A binder for this site on a competence protein from Budvicia aquatica faced a mixed chemical problem. Hydrophobic side chains lay among charged residues and open stretches of backbone, so covering the greasy parts also meant finding partners for polar groups that would lose their water.

The target sequence was: MRMLKVFIAYDVNDKIISAKQHQSNSQQSYFCLSCDSPLIWRNNALNEPWFSHELSGAPIEQLRGCTYYDPEVKSNERLAKLRNMAQTLAPVVSTRQWHCSWCGQTHTGVKHCPQCHTDIYCQPIQSDA

The starting minibinder, 63 residues with two helices and a C-terminal tail, was: SDSDSSESELLKILLELFDRRFAELQKAIEENGGGDSKEARRRYRREFEAIANEFQSFLPYDD

Predicted complex (target, then binder):
């Protein structure tokens, strides 16, 4: 399981702080703005500080819902979610009924009369009246 | 991962832009009178999550 580096956190007083604003005399408890999980302030030899998720400090479900959770995993989940939404939306569009007031025909699908080849006379019908 | 000096410079530039955006957001939230309430923290959360999502593919992994 991988997390991104965090650069903004809040402290025990609900004060928002960036990793560069860390002061040695300030409180050492930091929390993620996204998942509220505990963070550890870290620095490197180039003085490029960040906040690290303390992975033992939070349940996996809390970390999995975080904005900083591995974006490759979330990208795959977003793609799957978009595919599912497209399938759901397509059946809803496919089951919508239209009445063409010009020719009197009823058809299911898009707002376009297949006989008149126009949109302007199509009126929606509730399929479950 | 192990040959990334140009990525390191790009990351430094992105973090400077991120810090600038953070400071602008913090100032805007303070101008709207909220900094220490649960409601203010929800607004901070939403705005910073939007910023993090915008730069998500450029943020380094915490290895």
């Amino acid at each position: 399981m991988r997390m991104l580096k965090v650069f903004i956190a809040y402290d025990v007083n609900d004060k928002i702080i960036s990793a560069k604003q860390h002061q040695s005399n300030s409180q050492q408890s930091y929390f993620c703005l996204s998942c509220d999980s505990p963070l550890i302030w870290r620095n490197n030899a180039l003085n490029e500080p960040w906040f690290s998720h303390e992975l033992s400090g939070a349940p996996i479900e809390q970390l999995r819902g975080c904005t900083y959770y591995d974006p490759e995993v979330k990208s795959n989940e977003r793609l799957a979610k978009l595919r599912n939404m497209a399938q759901t939306l397509a059946p809803v569009v496919s089951t919508r009924q239209w009445h063409c007031s010009w020719c009197g025909q009823t058809h299911t699908g898009v707002k376009h009369c297949p006989q008149c080849h126009t949109d302007i006379y199509c009126q929606p019908i509730q399929s479950d009246a | 991962s192990d040959s990334d000096s140009s990525e390191s410079e790009l990351l430094k530039i992105l973090l400077e832009l991120f810090d600038r955006r953070f400071a602008e957001l913090q100032k805007a939230i303070e101008e709207n009178g909220g900094g220490d309430s649960k409601e203010a923290r929800r607004r901070y959360r939403r705005e910073f999550e939007a910023i993090a999502n915008e730069f998500q593919s450029f943020l380094p992994y915490d290895d």

All structures and binding effects here were computed, and only experiments could confirm them. Each round altered the baseline, meaning the best design so far, and was judged against it.

Round 1 tried I29R, and modelled binding held steady. Neither isoleucine nor arginine at this first-helix position kept a contact with the target, which probably explained the tolerance of a new charge. The starting design remained the baseline.

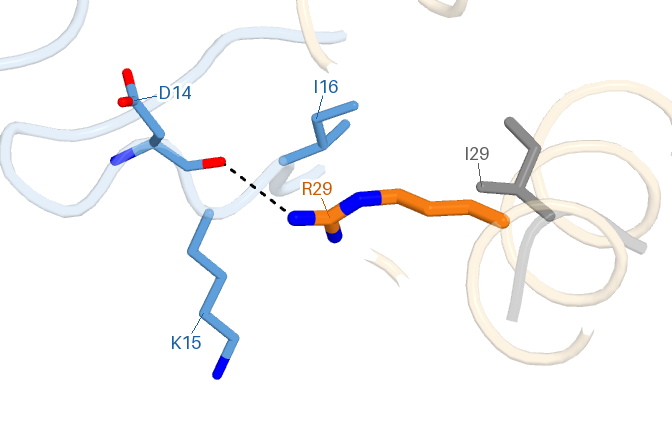
I29R is shown near target Asp14, Lys15 and Ile16, with the old side chain gray, the new one orange and target residues blue. Here and below, any dashes link polar atoms that lie close in one sampled model; the text counts only contacts that most of the models share.

With F18L/D19E in round 2, the predicted interaction was undisturbed. In the binder's first helix, Phe18 had only grazed target Ile8, while Asp19 had formed a salt bridge with target Lys20. Neither replacement found a lasting partner, suggesting that those contacts contributed little, and neither was kept.

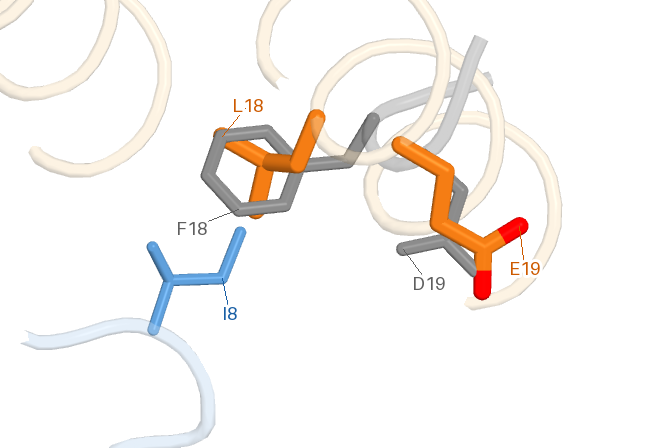
F18L/D19E is shown near target Ile8, with the old binder laid onto the new pose.

Introducing F22V/Q56W/D62I in round 3 decreased predicted affinity. The binder's Phe22 had rested against target Ile8, Ile16 and Ser18, its Gln56 had hydrogen-bonded to the backbone of target Thr67, and its tail residue Asp62 to target Trp50 and Ser52. The variant could not be placed reliably, so the loss could not be traced to any one substitution.

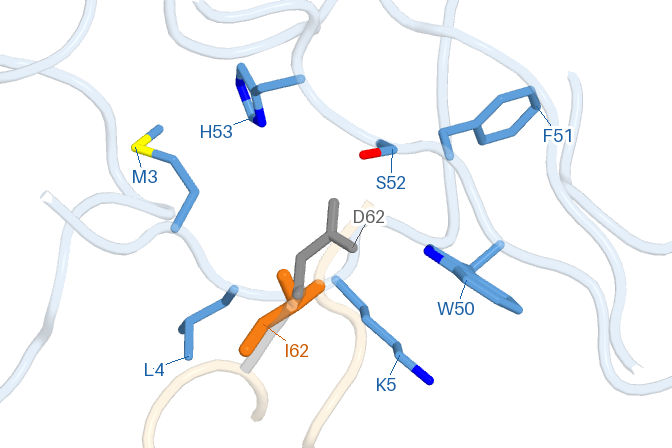
D62I is overlaid on the earlier pose beside target Lys5, Trp50 and Ser52.

Computed binding after L59V/Y61W, in round 4, was weaker. In the binder's tail, Leu59 had touched target Leu4 and Phe7, while Tyr61 had nestled among target Arg2, Leu4 and Pro71 and hydrogen-bonded to Asp70. Valine's shorter reach or tryptophan's bulk and missing hydroxyl may have spoiled this fit, though the new arrangement was uncertain.

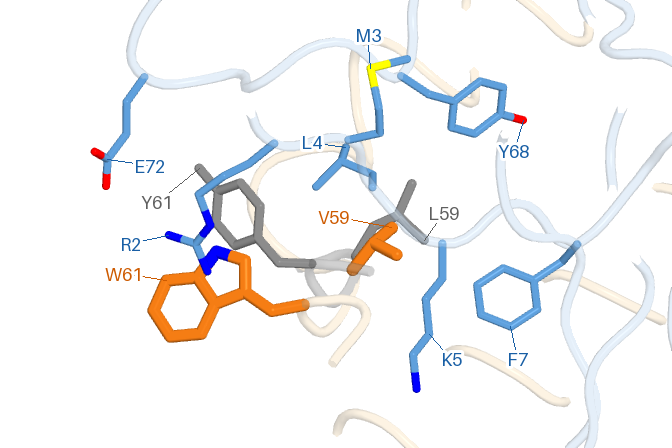
L59V/Y61W is overlaid on the earlier pose near target Arg2, Leu4 and Phe7.

Round 5 tried D36V, and binding stayed level in the model. This position on the binder's second helix made no consistent contact before or after losing its charge, and the baseline stood.

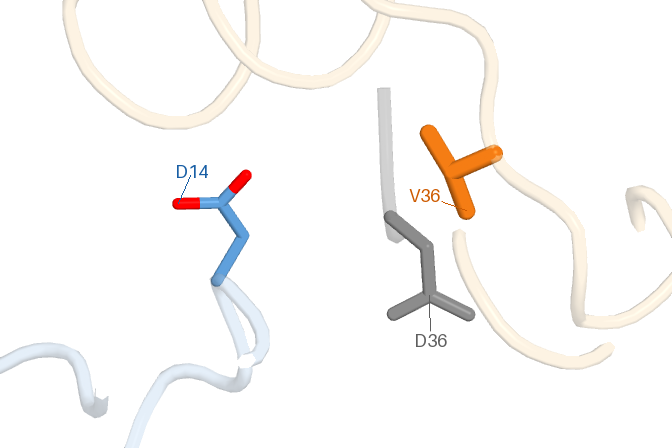
The binder's D36V substitution is shown with target Asp14.

R41V/R45N/L59H undermined the predicted interaction in round 6. The binder's second helix had paired Arg41 with target Asp14 and Arg45 with target Asp36, and the latter arginine had also hydrogen-bonded to the backbone of target Leu33. Short, neutral replacements could not form those salt bridges, and histidine brought polarity to a hydrophobic tail contact. No dependable structure emerged to separate these explanations.

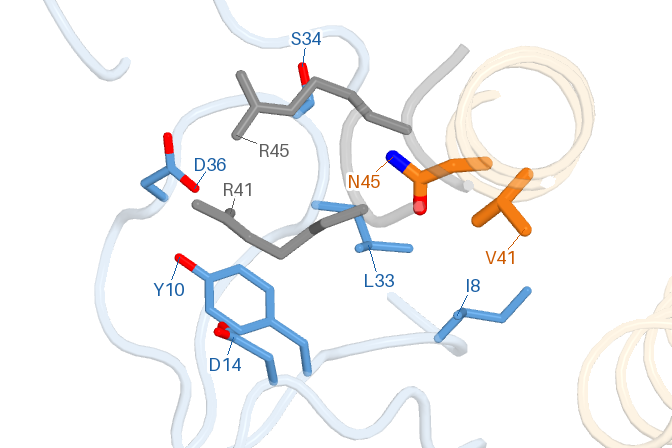
R41V/R45N is overlaid on the earlier pose near target Asp14, Leu33 and Asp36.

Introducing D63E in round 7 left predicted affinity essentially unchanged, and it was not retained. The binder's terminal residue lost its salt bridge to target Arg2. Ion pairs at mobile chain ends are often worth little, as this one seemed to be.

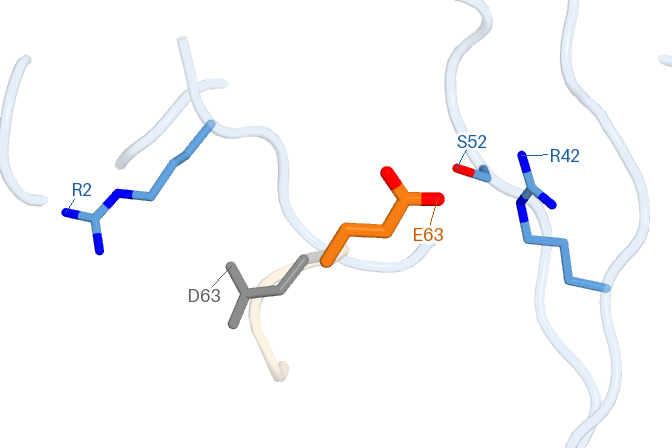
D63E is shown with target Arg2, Arg42 and Ser52.

Modelled binding after D62Y, in round 8, was far weaker. Binder Asp62 had lain against target Lys5, hydrogen-bonded to Trp50 and Ser52, and paired its backbone with that of target Met3. The tyrosine variant had no trustworthy placement. Because this substitution came alone, it singled out position 62, where a compact hydrogen-bond acceptor apparently fitted much better than a large ring.

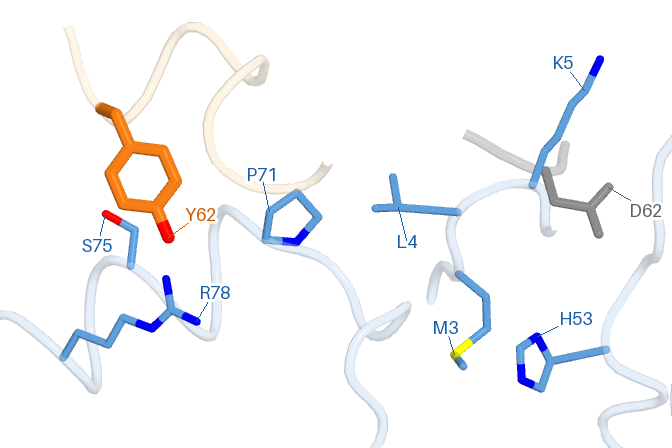
D62Y is overlaid on the earlier pose near target Met3, Lys5 and His53.

The D19W/R41F/P60D substitutions of round 9 reduced predicted affinity. They removed the charges that had paired with target Lys20 and Asp14, along with binder Pro60, which had touched target Phe7 and shared a backbone hydrogen bond with Lys5. Losing proline's rigidity may have loosened the tail, but the complex was too uncertain to tell.

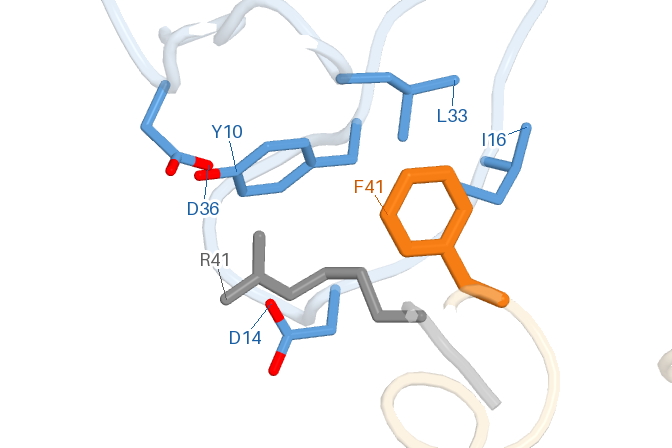
R41F is overlaid on the earlier pose near target Tyr10, Asp14 and Ile16.

Round 10 tried F18N/R45E/Y61W, and binding dropped in the model. Glutamate in place of binder Arg45 plausibly turned attraction to target Asp36 into repulsion. However, the binder also gave up Phe18 near target Ile8 and Tyr61 beside target Asp70, and its new contacts could not be established.

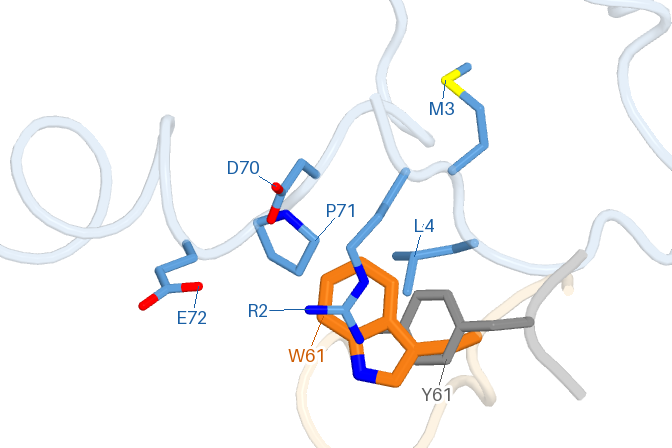
Y61W is shown with target Arg2, Leu4, Asp70 and Pro71.

In round 11, the computed interaction was undermined by R45E/A52P/D62A. Besides repeating the charge reversal, this put a helix-breaking proline where binder Ala52 had met target Tyr68, and removed the tail's carboxylate near target Trp50 and Ser52. Any of these could have hurt, and no clear binding mode was found.

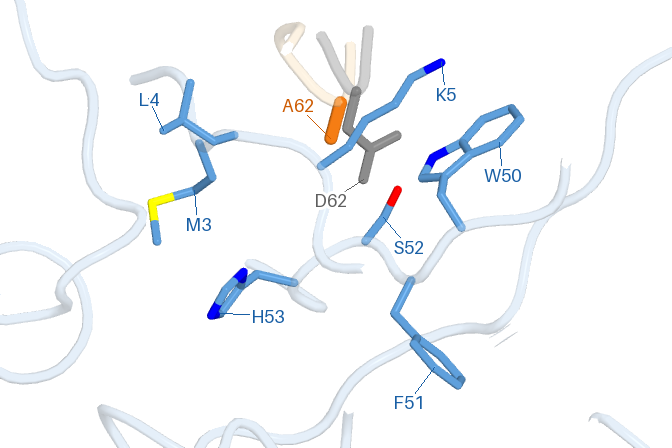
D62A is shown with target Lys5, Trp50 and Ser52.

Introducing D19G in round 12 left expected affinity about the same. The salt bridge to target Lys20 vanished and the binder shifted, again suggesting that this ion pair was dispensable. The starting design was still the baseline.

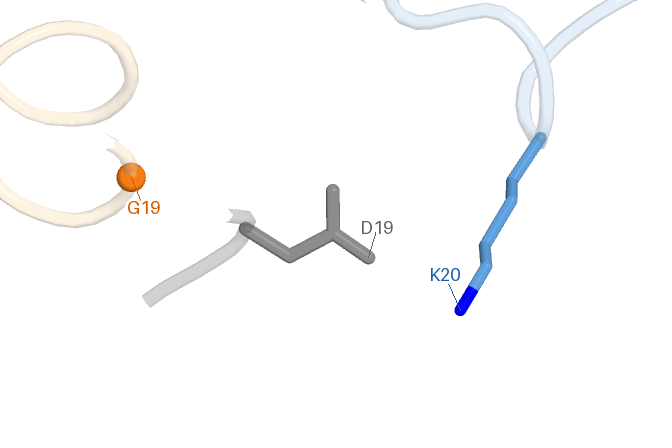
D19G is shown with target Lys20.

Predicted binding after L59I, in round 13, was stronger, and this variant became the baseline. The tail's isoleucine still touched target Leu4 but no longer Phe7. Farther away, binder Arg41 gained contact with target Ile16, and binder Tyr44 took over from Phe48 against target Leu33. These exchanges did not clearly explain the gain, though branching nearer the backbone, with leucine's size preserved, may have seated the binder better.

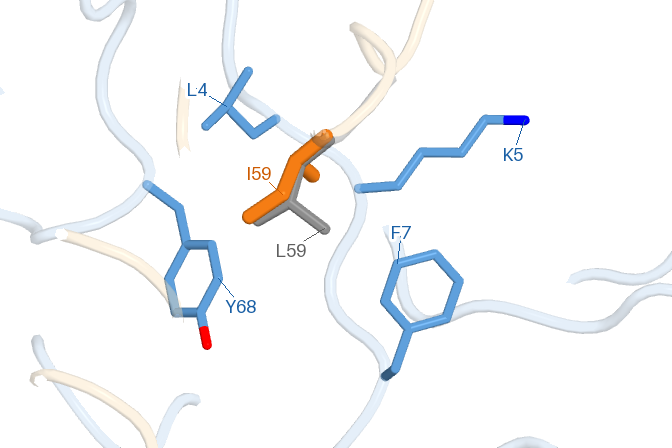
L59I is shown with target Leu4, Lys5, Phe7 and Tyr68.

The A52Y/D62E substitutions of round 14 sharply reduced predicted affinity and left the binder's placement unresolved. Tyrosine may have been too large for the spot that alanine had occupied against target Tyr68. Glutamate kept the tail's charge, but its extra methylene could have misaligned the hydrogen bonds to target Trp50 and Ser52.

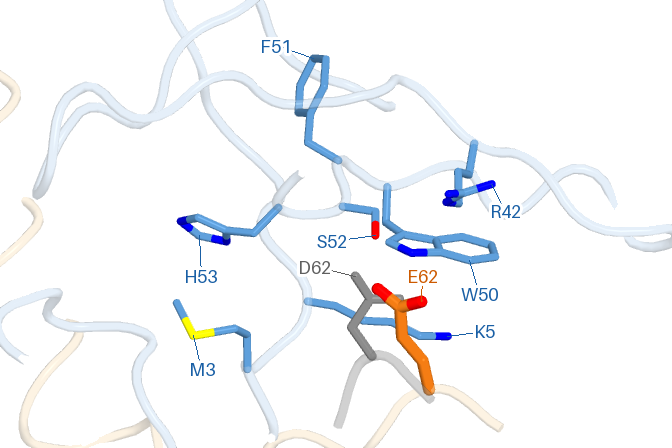
D62E is overlaid on the earlier pose near target Lys5, Trp50 and Ser52.

Round 15 tried F22L/E49N, and modelled binding rose greatly. Binder Leu22 kept the phenylalanine's contacts with target Ile16, Ile17 and Ser18 while releasing Ile8 and Gln21. On the second helix, binder Asn49 traded glutamate's hydrogen bond to target Ser34 for one to the backbone of Leu33, plausibly because an amide can donate to a carbonyl and a carboxylate cannot.

Elsewhere, binder Leu11 and Leu25 reached target Phe7 and Ile16, respectively, and binder Arg41 left target Tyr10 and Asp36 and bonded to the backbone of Asp14. The smaller side chains may have let the helices settle closer. Their effects could not be separated, and both entered the baseline.

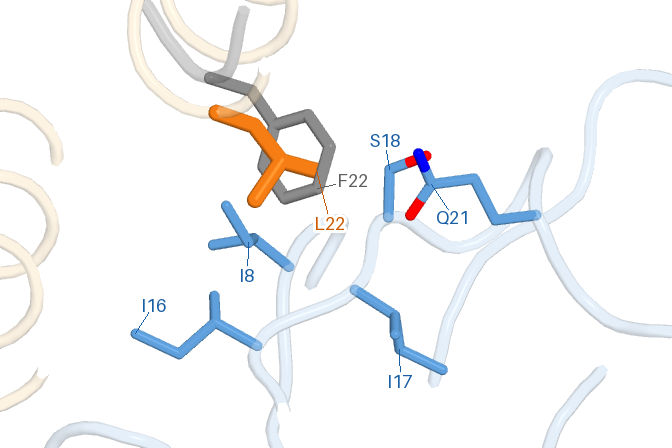
F22L is shown with target Ile8, Ile16, Ile17, Ser18 and Gln21.

With S8A/R41W/F48L in round 16, the predicted interaction was severely undermined. Binder position 8 stayed clear of the target. Binder Trp41 spread over target Tyr10, Asp14, Ile16 and Leu33 but lacked arginine's charge and its hydrogen bond to the Asp14 backbone, while binder Leu48 lost phenylalanine's contact with target Ile16. Covering an aspartate without a countercharge may have been costly, although the tryptophan was not tested alone.

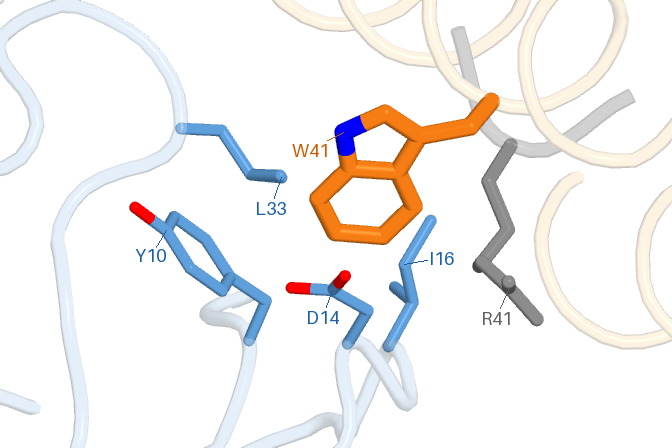
R41W is shown with target Tyr10, Asp14, Ile16 and Leu33.

Introducing L15R/L25Y/F48M in round 17 increased predicted affinity, and all three were carried forward. On the first helix, binder Arg15 preserved leucine's contact with target Phe7 and added a hydrogen bond to the backbone of target Pro49, despite approaching the positive Lys20. Binder Tyr25 stayed against target Ile16, whereas binder Met48 gave up the contacts with target Ile8, Ile16 and Leu33.

Binder Asp19 also gained a hydrogen bond to target Ser18, binder Glu7 came against the like-charged target Glu48, and binder Arg41 lost its bond to the target backbone. Arginine's greasy stem and polar tip may have suited position 15, but the improvement belonged to the combination.

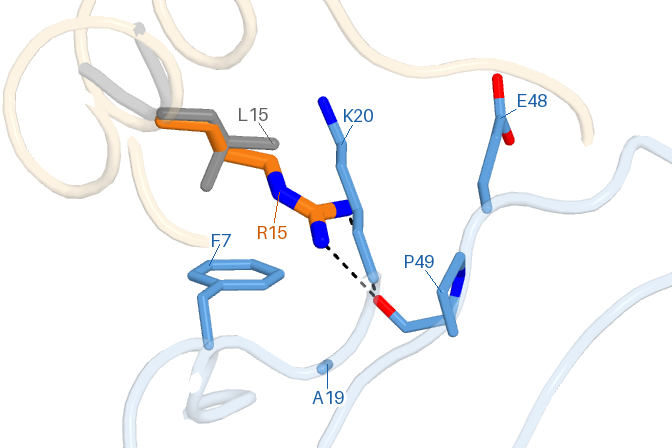
L15R is shown with target Phe7, Lys20, Glu48 and Pro49.

That design, carrying L15R/F22L/L25Y/F48M/E49N/L59I, was the best overall, with a confidently modelled interface and far better predicted binding than the start. Its sequence was: SDSDSSESELLKILRELFDRRLAEYQKAIEENGGGDSKEARRRYRREMNAIANEFQSFIPYDD

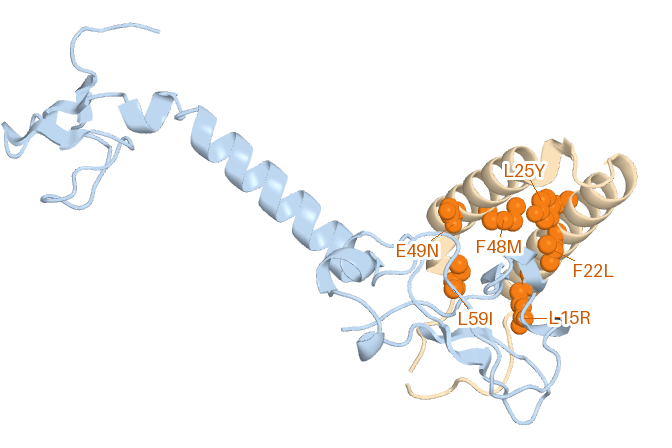
The whole final complex is shown with the target pale blue, the binder pale orange and the side chains that differ from the start as orange spheres.

Taken together, the predictions favored a binder that covered the target's hydrophobic residues while hydrogen-bonding to the backbone beside them. On the first helix, that meant Leu22 and Tyr25 over target Ile16, with Leu11, Arg15 and Phe18 around target Phe7. On the second, it meant long, positive side chains at 41 and 45 near target Asp14 and Asp36, a short amide at 49 for the backbone of target Leu33, and a small residue at 52 against target Tyr68. These preferences were inferred from contacts and grouped substitutions.

The most direct evidence concerned the binder's tail, where the predictions favored isoleucine over leucine at 59 and strongly favored aspartate over tyrosine at 62. Between them, Pro60 and Tyr61 lay along the target's N-terminal stretch. Binder positions 19, 29, 36 and 63 tolerated the single substitutions tried. The changes to avoid, each seen only in designs predicted to bind worse, were replacing Asp62, Pro60 or Tyr61, removing the positive charges at 41 and 45, and putting proline or a bulky ring at 52.